The starting design is a 119-residue nanobody (VHH) modelled against the crossover junction endodeoxyribonuclease RusA from Nocardiopsaceae. All structures and outcomes reported here are computed, so they are plausible predictions that no experiment has checked.

Target sequence: MTTPTTGRTVIVTLPPKLPLLSSNQRPHWATKARRTRLIRDTAAWTTRALREAPMQRAVVTAVVHPKTNRQFDPDNYHPTAKAALDGVVDAGLLPDDDKRHVIRTSYEAGPKTPEGWRFELRIEEVA

Starting design: EVQLVESGGGVVQPGGSLRLSCAASGSVTLDGFAYWYRQAAGIERELIATILFGGIPRYVDSVKGRFTISRDNSENTMYLQMNSLRAEDTGLYYCAALTIPDERLVFYWGQGTLVTVSS

Folding the sequences together gives this model.
């Protein structure tokens, strides 16, 4: 295990008003497909704009910022996290999102954002 | 119609400073994903700075330490403070914003403001 000071952390923050996907929602299949593509393309664009050098292995944390104080389970946003990670791979920051490259994916609730739900991936390079 | 307007460009000596502004109007916001690009003659437009959700700036290596991106929370305006300017910083500077009106990914550009670094 290397020390944290030799790794880097990349934060892929998705823009406001992005319609997130939660496993406890039941949108029409066409809406789900459209939002999946939107999240993926947005994450790819955002990742490319960061201009970070590729990494081989990472630990990923999905951070979900709720609009309100109502209780929610951030793990329910795994469909958003999957689409966003696909976009990170599309941008070339990681070669793939399988277990060889993404060692672990974790979910956290971040601070409330009253202007709307927000999503980001915290991507920590490991050796 | 143009919803991002840059200002503050001009002619400056090497080593000098300029502050660019980008004012947004209409449905365009700068609080999430706002960017500065520049375009020198004969070169593709390049990203030079971005400001992300939470106000975290990112810079390309060629401007790190010399340029500072910021935004005014109350004015829907962002800024690029450019210090220690060099001849290679000459170019047309654009602000840009990525927005999602009606669940569509839309990228807005300003018209650009010219920066000339010349002795």

Numbering runs sequentially along each chain, with no antibody scheme, and every change is to the binder. The nanobody lies along a target helix and its neighbouring loops. In CDR3, L98 and F107 rest against target W45, L105 meets target T42, I100 sits among target P15, L18 and L38, and E103 forms salt bridges with target R34 and R35. In CDR1, F33 touches target P15 and T46, while in CDR2, F53 reaches target R118 and R58 meets target L50. Framework residues L47 and V60 lie against target R51.

The first mutant changes F to I at position 33, and predicted binding is much stronger. The phenyl ring touches target P15 and T46, whereas isoleucine keeps only T46. A lost contact does not explain the gain, although the smaller, branched side chain may fit more easily against the helix. This mutant becomes the running best.

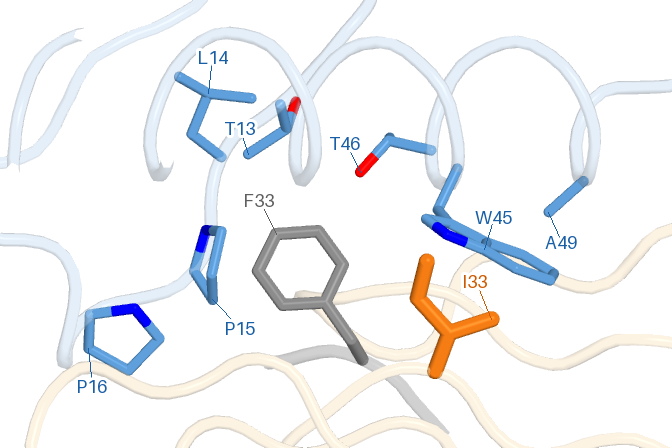
F to I at position 33 is shown near target P15, W45 and T46, with the old side chain gray, the new one orange and target residues blue. In every panel, a dashed line is a polar contact in that particular model; a bond that most other predictions lack is treated as absent in the text.

With G to F at position 32 and F to H at position 53, computed binding goes up sharply. Glycine has no lasting contact, but the new phenyl ring lies against target P15, T42 and W45. Histidine keeps its predecessor's contact with target T13, hydrogen bonds to that residue's backbone and reaches target L14 and P15. Binder I33 shifts from target T46 to W45, which binder F107 leaves. Added nonpolar burial and the hydrogen bond may both help, but their shares cannot be separated. Both changes are carried forward.

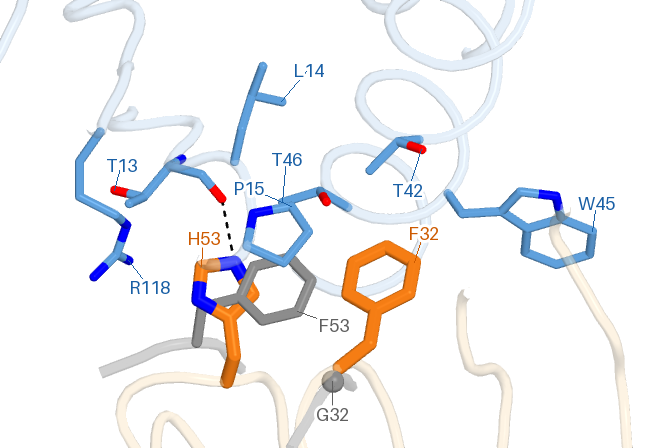
G to F at position 32 and F to H at position 53 are shown with target T13, L14, P15, T42 and W45.

A mutant combining L to F at position 30, F to G at position 32 and H to Y at position 53 is predicted to bind far more weakly. Position 30 stays off the interface, and glycine gives up the ring's contacts with target P15, T42 and W45. Tyrosine touches target T13, P15 and P16 and hydrogen bonds to target R118, but loses the backbone bond. These new contacts apparently fail to replace the old ones, and the running best stands.

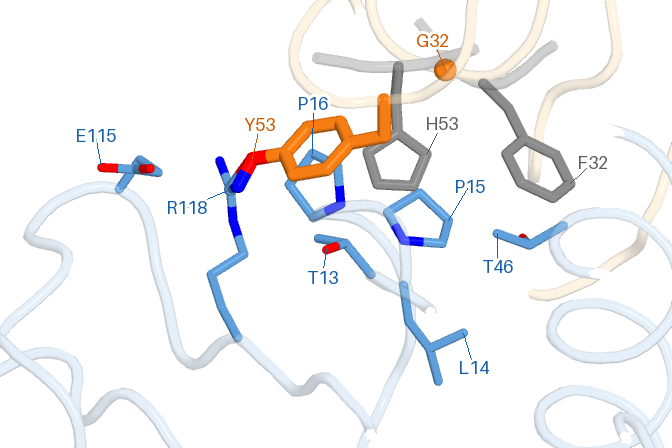
H to Y at position 53 and F to G at position 32 appear with target T13, P15, P16 and R118.

Changing F to I at position 32, L to A at position 98 and E to W at position 103 sends computed binding steeply down. In the running best, binder F32 and L98 both touch target W45, and binder E103 pairs with target R34 and R35. The mutant cannot be placed reliably on the target, so its contacts are unknown. Thinner packing around the tryptophan is one possible cause, and none of the changes is kept.

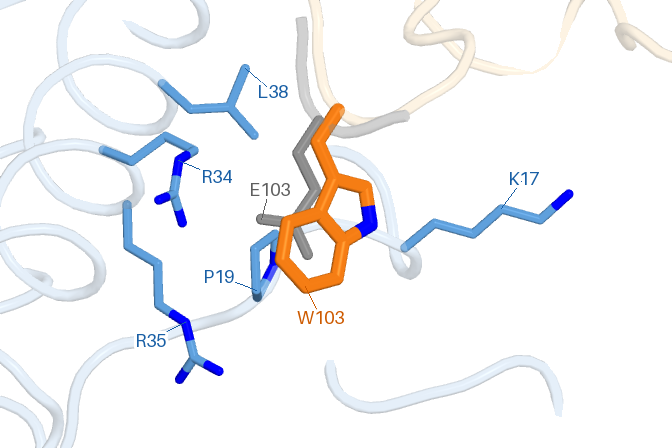
E to W at position 103 is shown with target P19, R34, R35 and L38.

After P to E at position 101, predicted binding is about the same. Neither side chain holds a contact with the target, which probably explains why the added charge is tolerated. Nearby, binder E103 gains some packing against target R35, but the running best is unchanged.

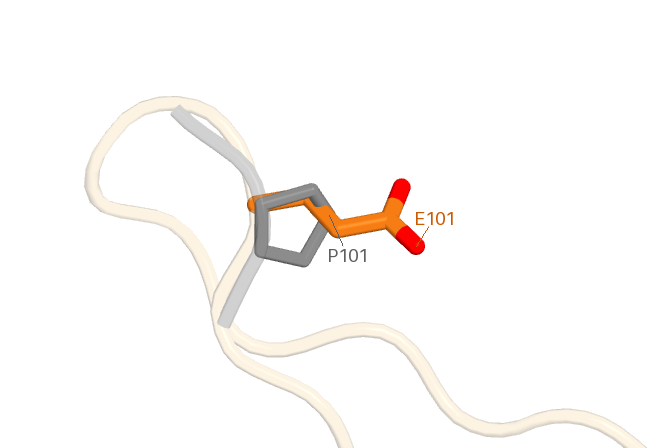
P to E at position 101 is shown with no target residue near enough to draw.

For T to S at position 50, E to R at position 103 and L to T at position 105, predicted binding is much weaker. Beforehand, binder T50 grazes target A49, binder L105 lies against target L38 and D41, and binder E103 holds its salt bridges. No dependable pose emerges for the mutant, which is set aside. Arginine facing target R34 and R35 could be repelled, and threonine offers less nonpolar surface than leucine, but neither effect is isolated.

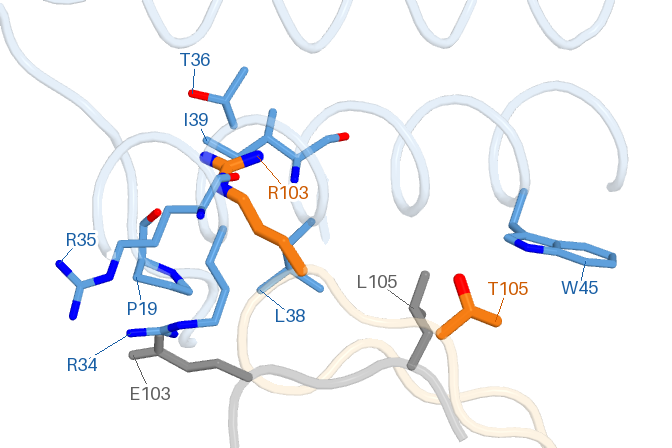
L to T at position 105 and E to R at position 103 are laid onto the earlier design's pose, beside target R34, R35 and L38.

The change of P to T at position 57 leaves computed binding essentially level. This CDR2 position makes no stable target contact with either residue, so it seems to contribute little directly. The running best stays.

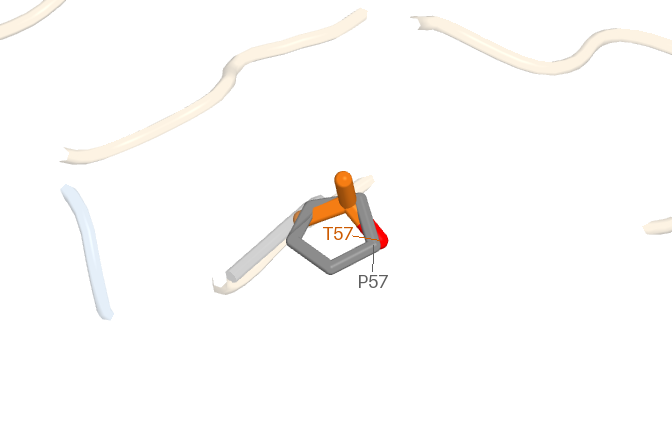
P to T at position 57 is shown with no target residue in drawing range.

When G to T at position 54 joins P to T at position 57 and P to E at position 101, the nanobody is predicted to bind more tightly. Binder T54 gains a contact with target T13 that glycine lacks, while positions 57 and 101 remain off the interface. Binder H53 loses its packing against T13 but keeps the hydrogen bond, and binder I100 trades target L38 for P15. Since each proline replacement is neutral alone, T54 is the likeliest source of the gain, though a joint effect is possible. All three enter the running best.

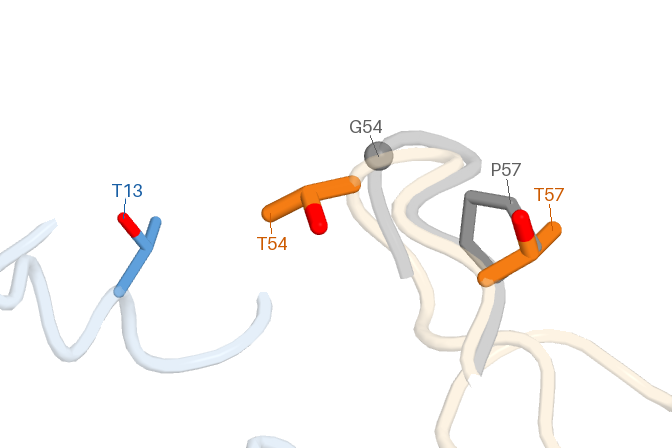
G to T at position 54 and P to T at position 57 appear with target T13.

With L to W at position 52 and I to G at position 100, computed binding goes down by a wide margin. The original leucine lies against target A49 and L50, and the isoleucine against target P15. The mutant's placement is too uncertain to assign contacts. Tryptophan may crowd the helix, and glycine may loosen CDR3 while removing a nonpolar contact. Neither is kept.

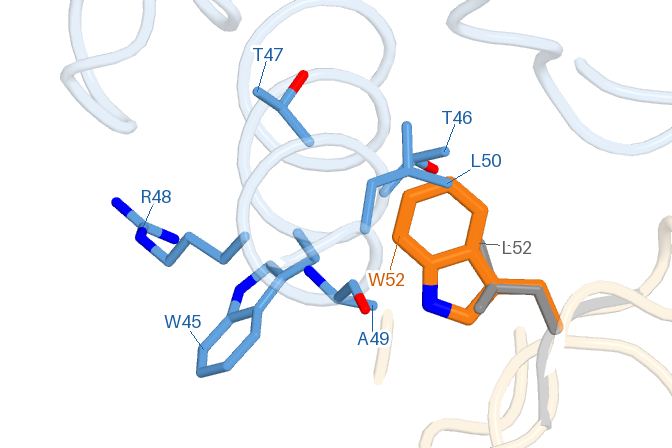
L to W at position 52 is overlaid on the earlier design's pose, near target T46, A49 and L50.

Predicted binding is far weaker after Y to R at position 35, L to K at position 52 and R to I at position 58. Position 35 only brushes the target either way, and lysine keeps target A49 but loses L50. Isoleucine still touches target L50 and R51, yet lacks arginine's hydrogen bond to the L50 backbone and its salt bridge with target E52. Binder I33 and I56 also lose target A49 and L50, respectively. The combined polar and nonpolar losses plausibly explain the drop, and the mutant is discarded.

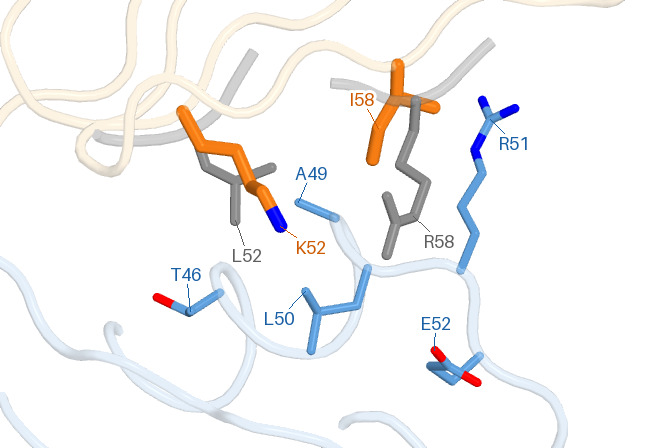
R to I at position 58 and L to K at position 52 are shown with target A49, L50, R51 and E52.

Changing L to T at position 98 makes little difference to predicted binding. Threonine still touches target W45, and binder F32 and F107 gain contacts with the same ring, perhaps compensating for the smaller side chain. The running best keeps leucine.

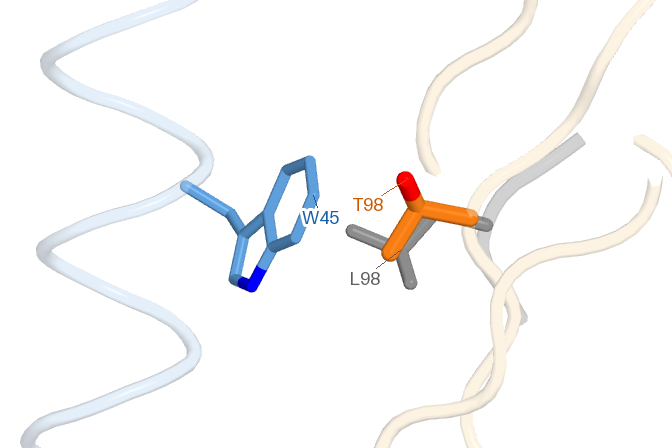
L to T at position 98 is shown beside target W45.

The mutant with L to F at position 98, I to A at position 100 and L to V at position 105 is predicted to bind much more weakly. Phenylalanine retains target W45, but alanine only skims target P15, K17 and L18, where isoleucine rests against P15. Position 105 moves from target D41 to L38. Shortening two CDR3 side chains may leave the surface underfilled, though the larger ring could also contribute. The changes are dropped.

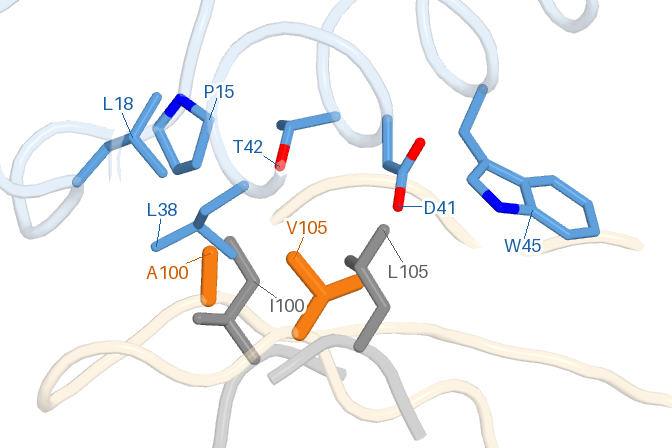
L to V at position 105 and I to A at position 100 appear with target P15, L18, L38 and D41.

With E to P at position 103, computed binding holds roughly steady. Proline touches target R34 but forfeits the salt bridges to R34 and R35. Meanwhile, binder I100 gains target K17 and L38, and binder D102 also reaches L38. Either the charge pairs add little or the new packing offsets their loss. Glutamate remains in the running best.

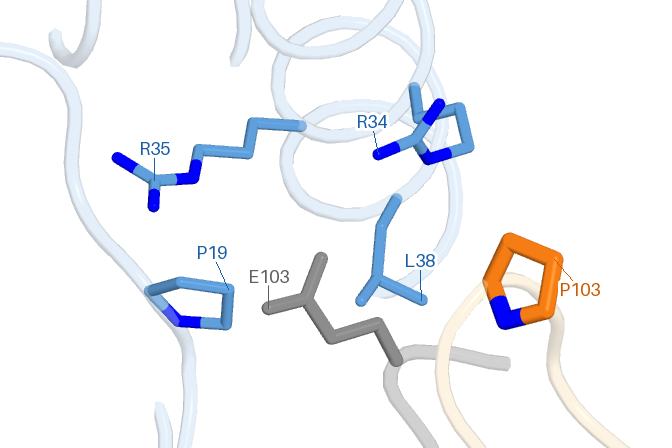
E to P at position 103 is shown with target P19, R34, R35 and L38.

Predicted binding is largely unaffected by Y to S at position 59. Both residues only graze target R51, suggesting that the ring is dispensable. Binder H53 exchanges packing against target L14 for T13, and the change is not adopted.

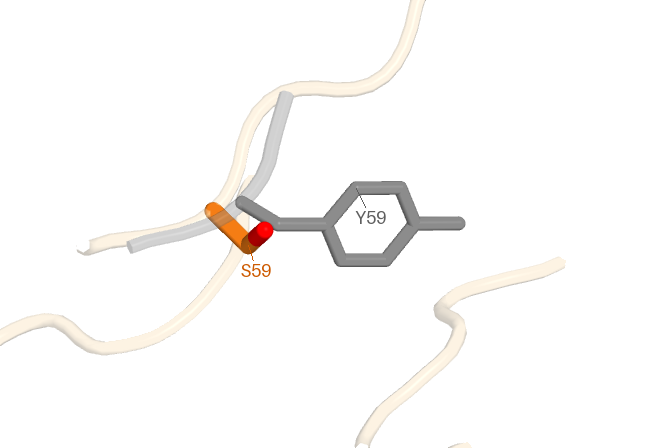
Y to S at position 59 is shown with no target residue close enough to include.

Computed binding goes down with I to M at position 56 and I to P at position 100. Methionine makes only a glancing contact with target L50, where isoleucine sits firmly, and proline loses target P15. Binder E103 also leaves target P19. New contacts from binder L105 and F107 to target L38 and W45 apparently do not compensate, so the running best stands.

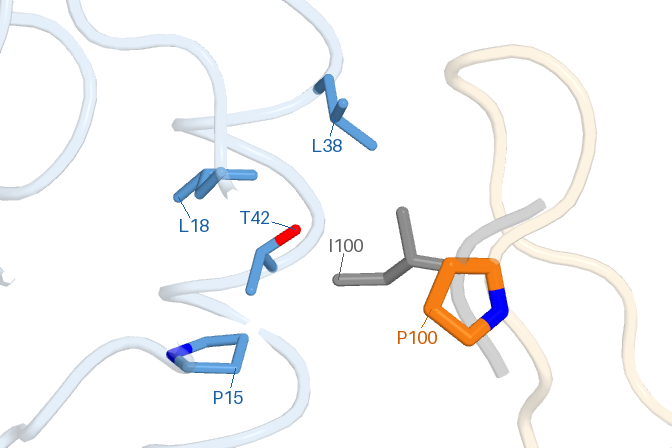
I to P at position 100 is shown with target P15, L18, L38 and T42.

The best design overall carries F32, I33, H53, T54, T57 and E101. Its interface is modelled with confidence, and it is predicted to bind far more tightly than the start.

Final design: EVQLVESGGGVVQPGGSLRLSCAASGSVTLDFIAYWYRQAAGIERELIATILHTGITRYVDSVKGRFTISRDNSENTMYLQMNSLRAEDTGLYYCAALTIEDERLVFYWGQGTLVTVSS

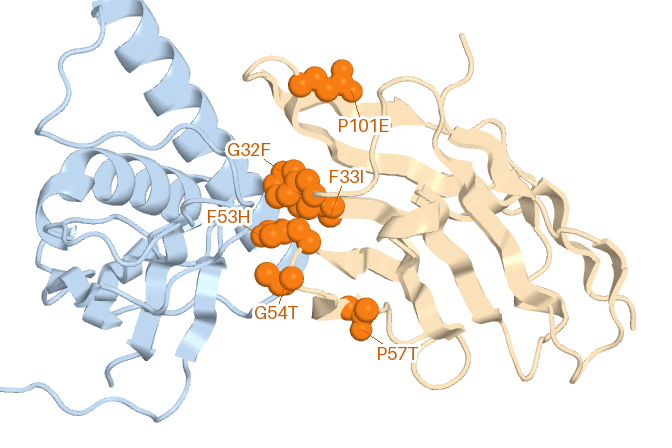
The whole final complex shows the target in pale blue and the binder in pale orange, with side chains that differ from the start as orange spheres.

The predictions favor a binder that covers the target's largely nonpolar surface at P15, T42, W45, A49 and L50, with polar anchors at either side. In CDR1, that means an aromatic ring at position 32 and isoleucine rather than phenylalanine at 33. In CDR2, it means histidine at 53 bonding to the target T13 backbone, threonine at 54, aliphatic residues at 52 and 56, and arginine at 58 reaching the target L50 backbone and E52. In CDR3, they favor full-sized aliphatic side chains at 100 and 105. Apart from position 33, these preferences rest on grouped changes.

Binder positions 57, 59 and 101 tolerate the replacements tried, 98 accepts threonine, and 103 accepts proline despite losing its salt bridges. The predictions argue against combinations that shrink 32, 100 or 105, put bulk or charge at 52, remove arginine from 58, or place tryptophan or arginine at 103.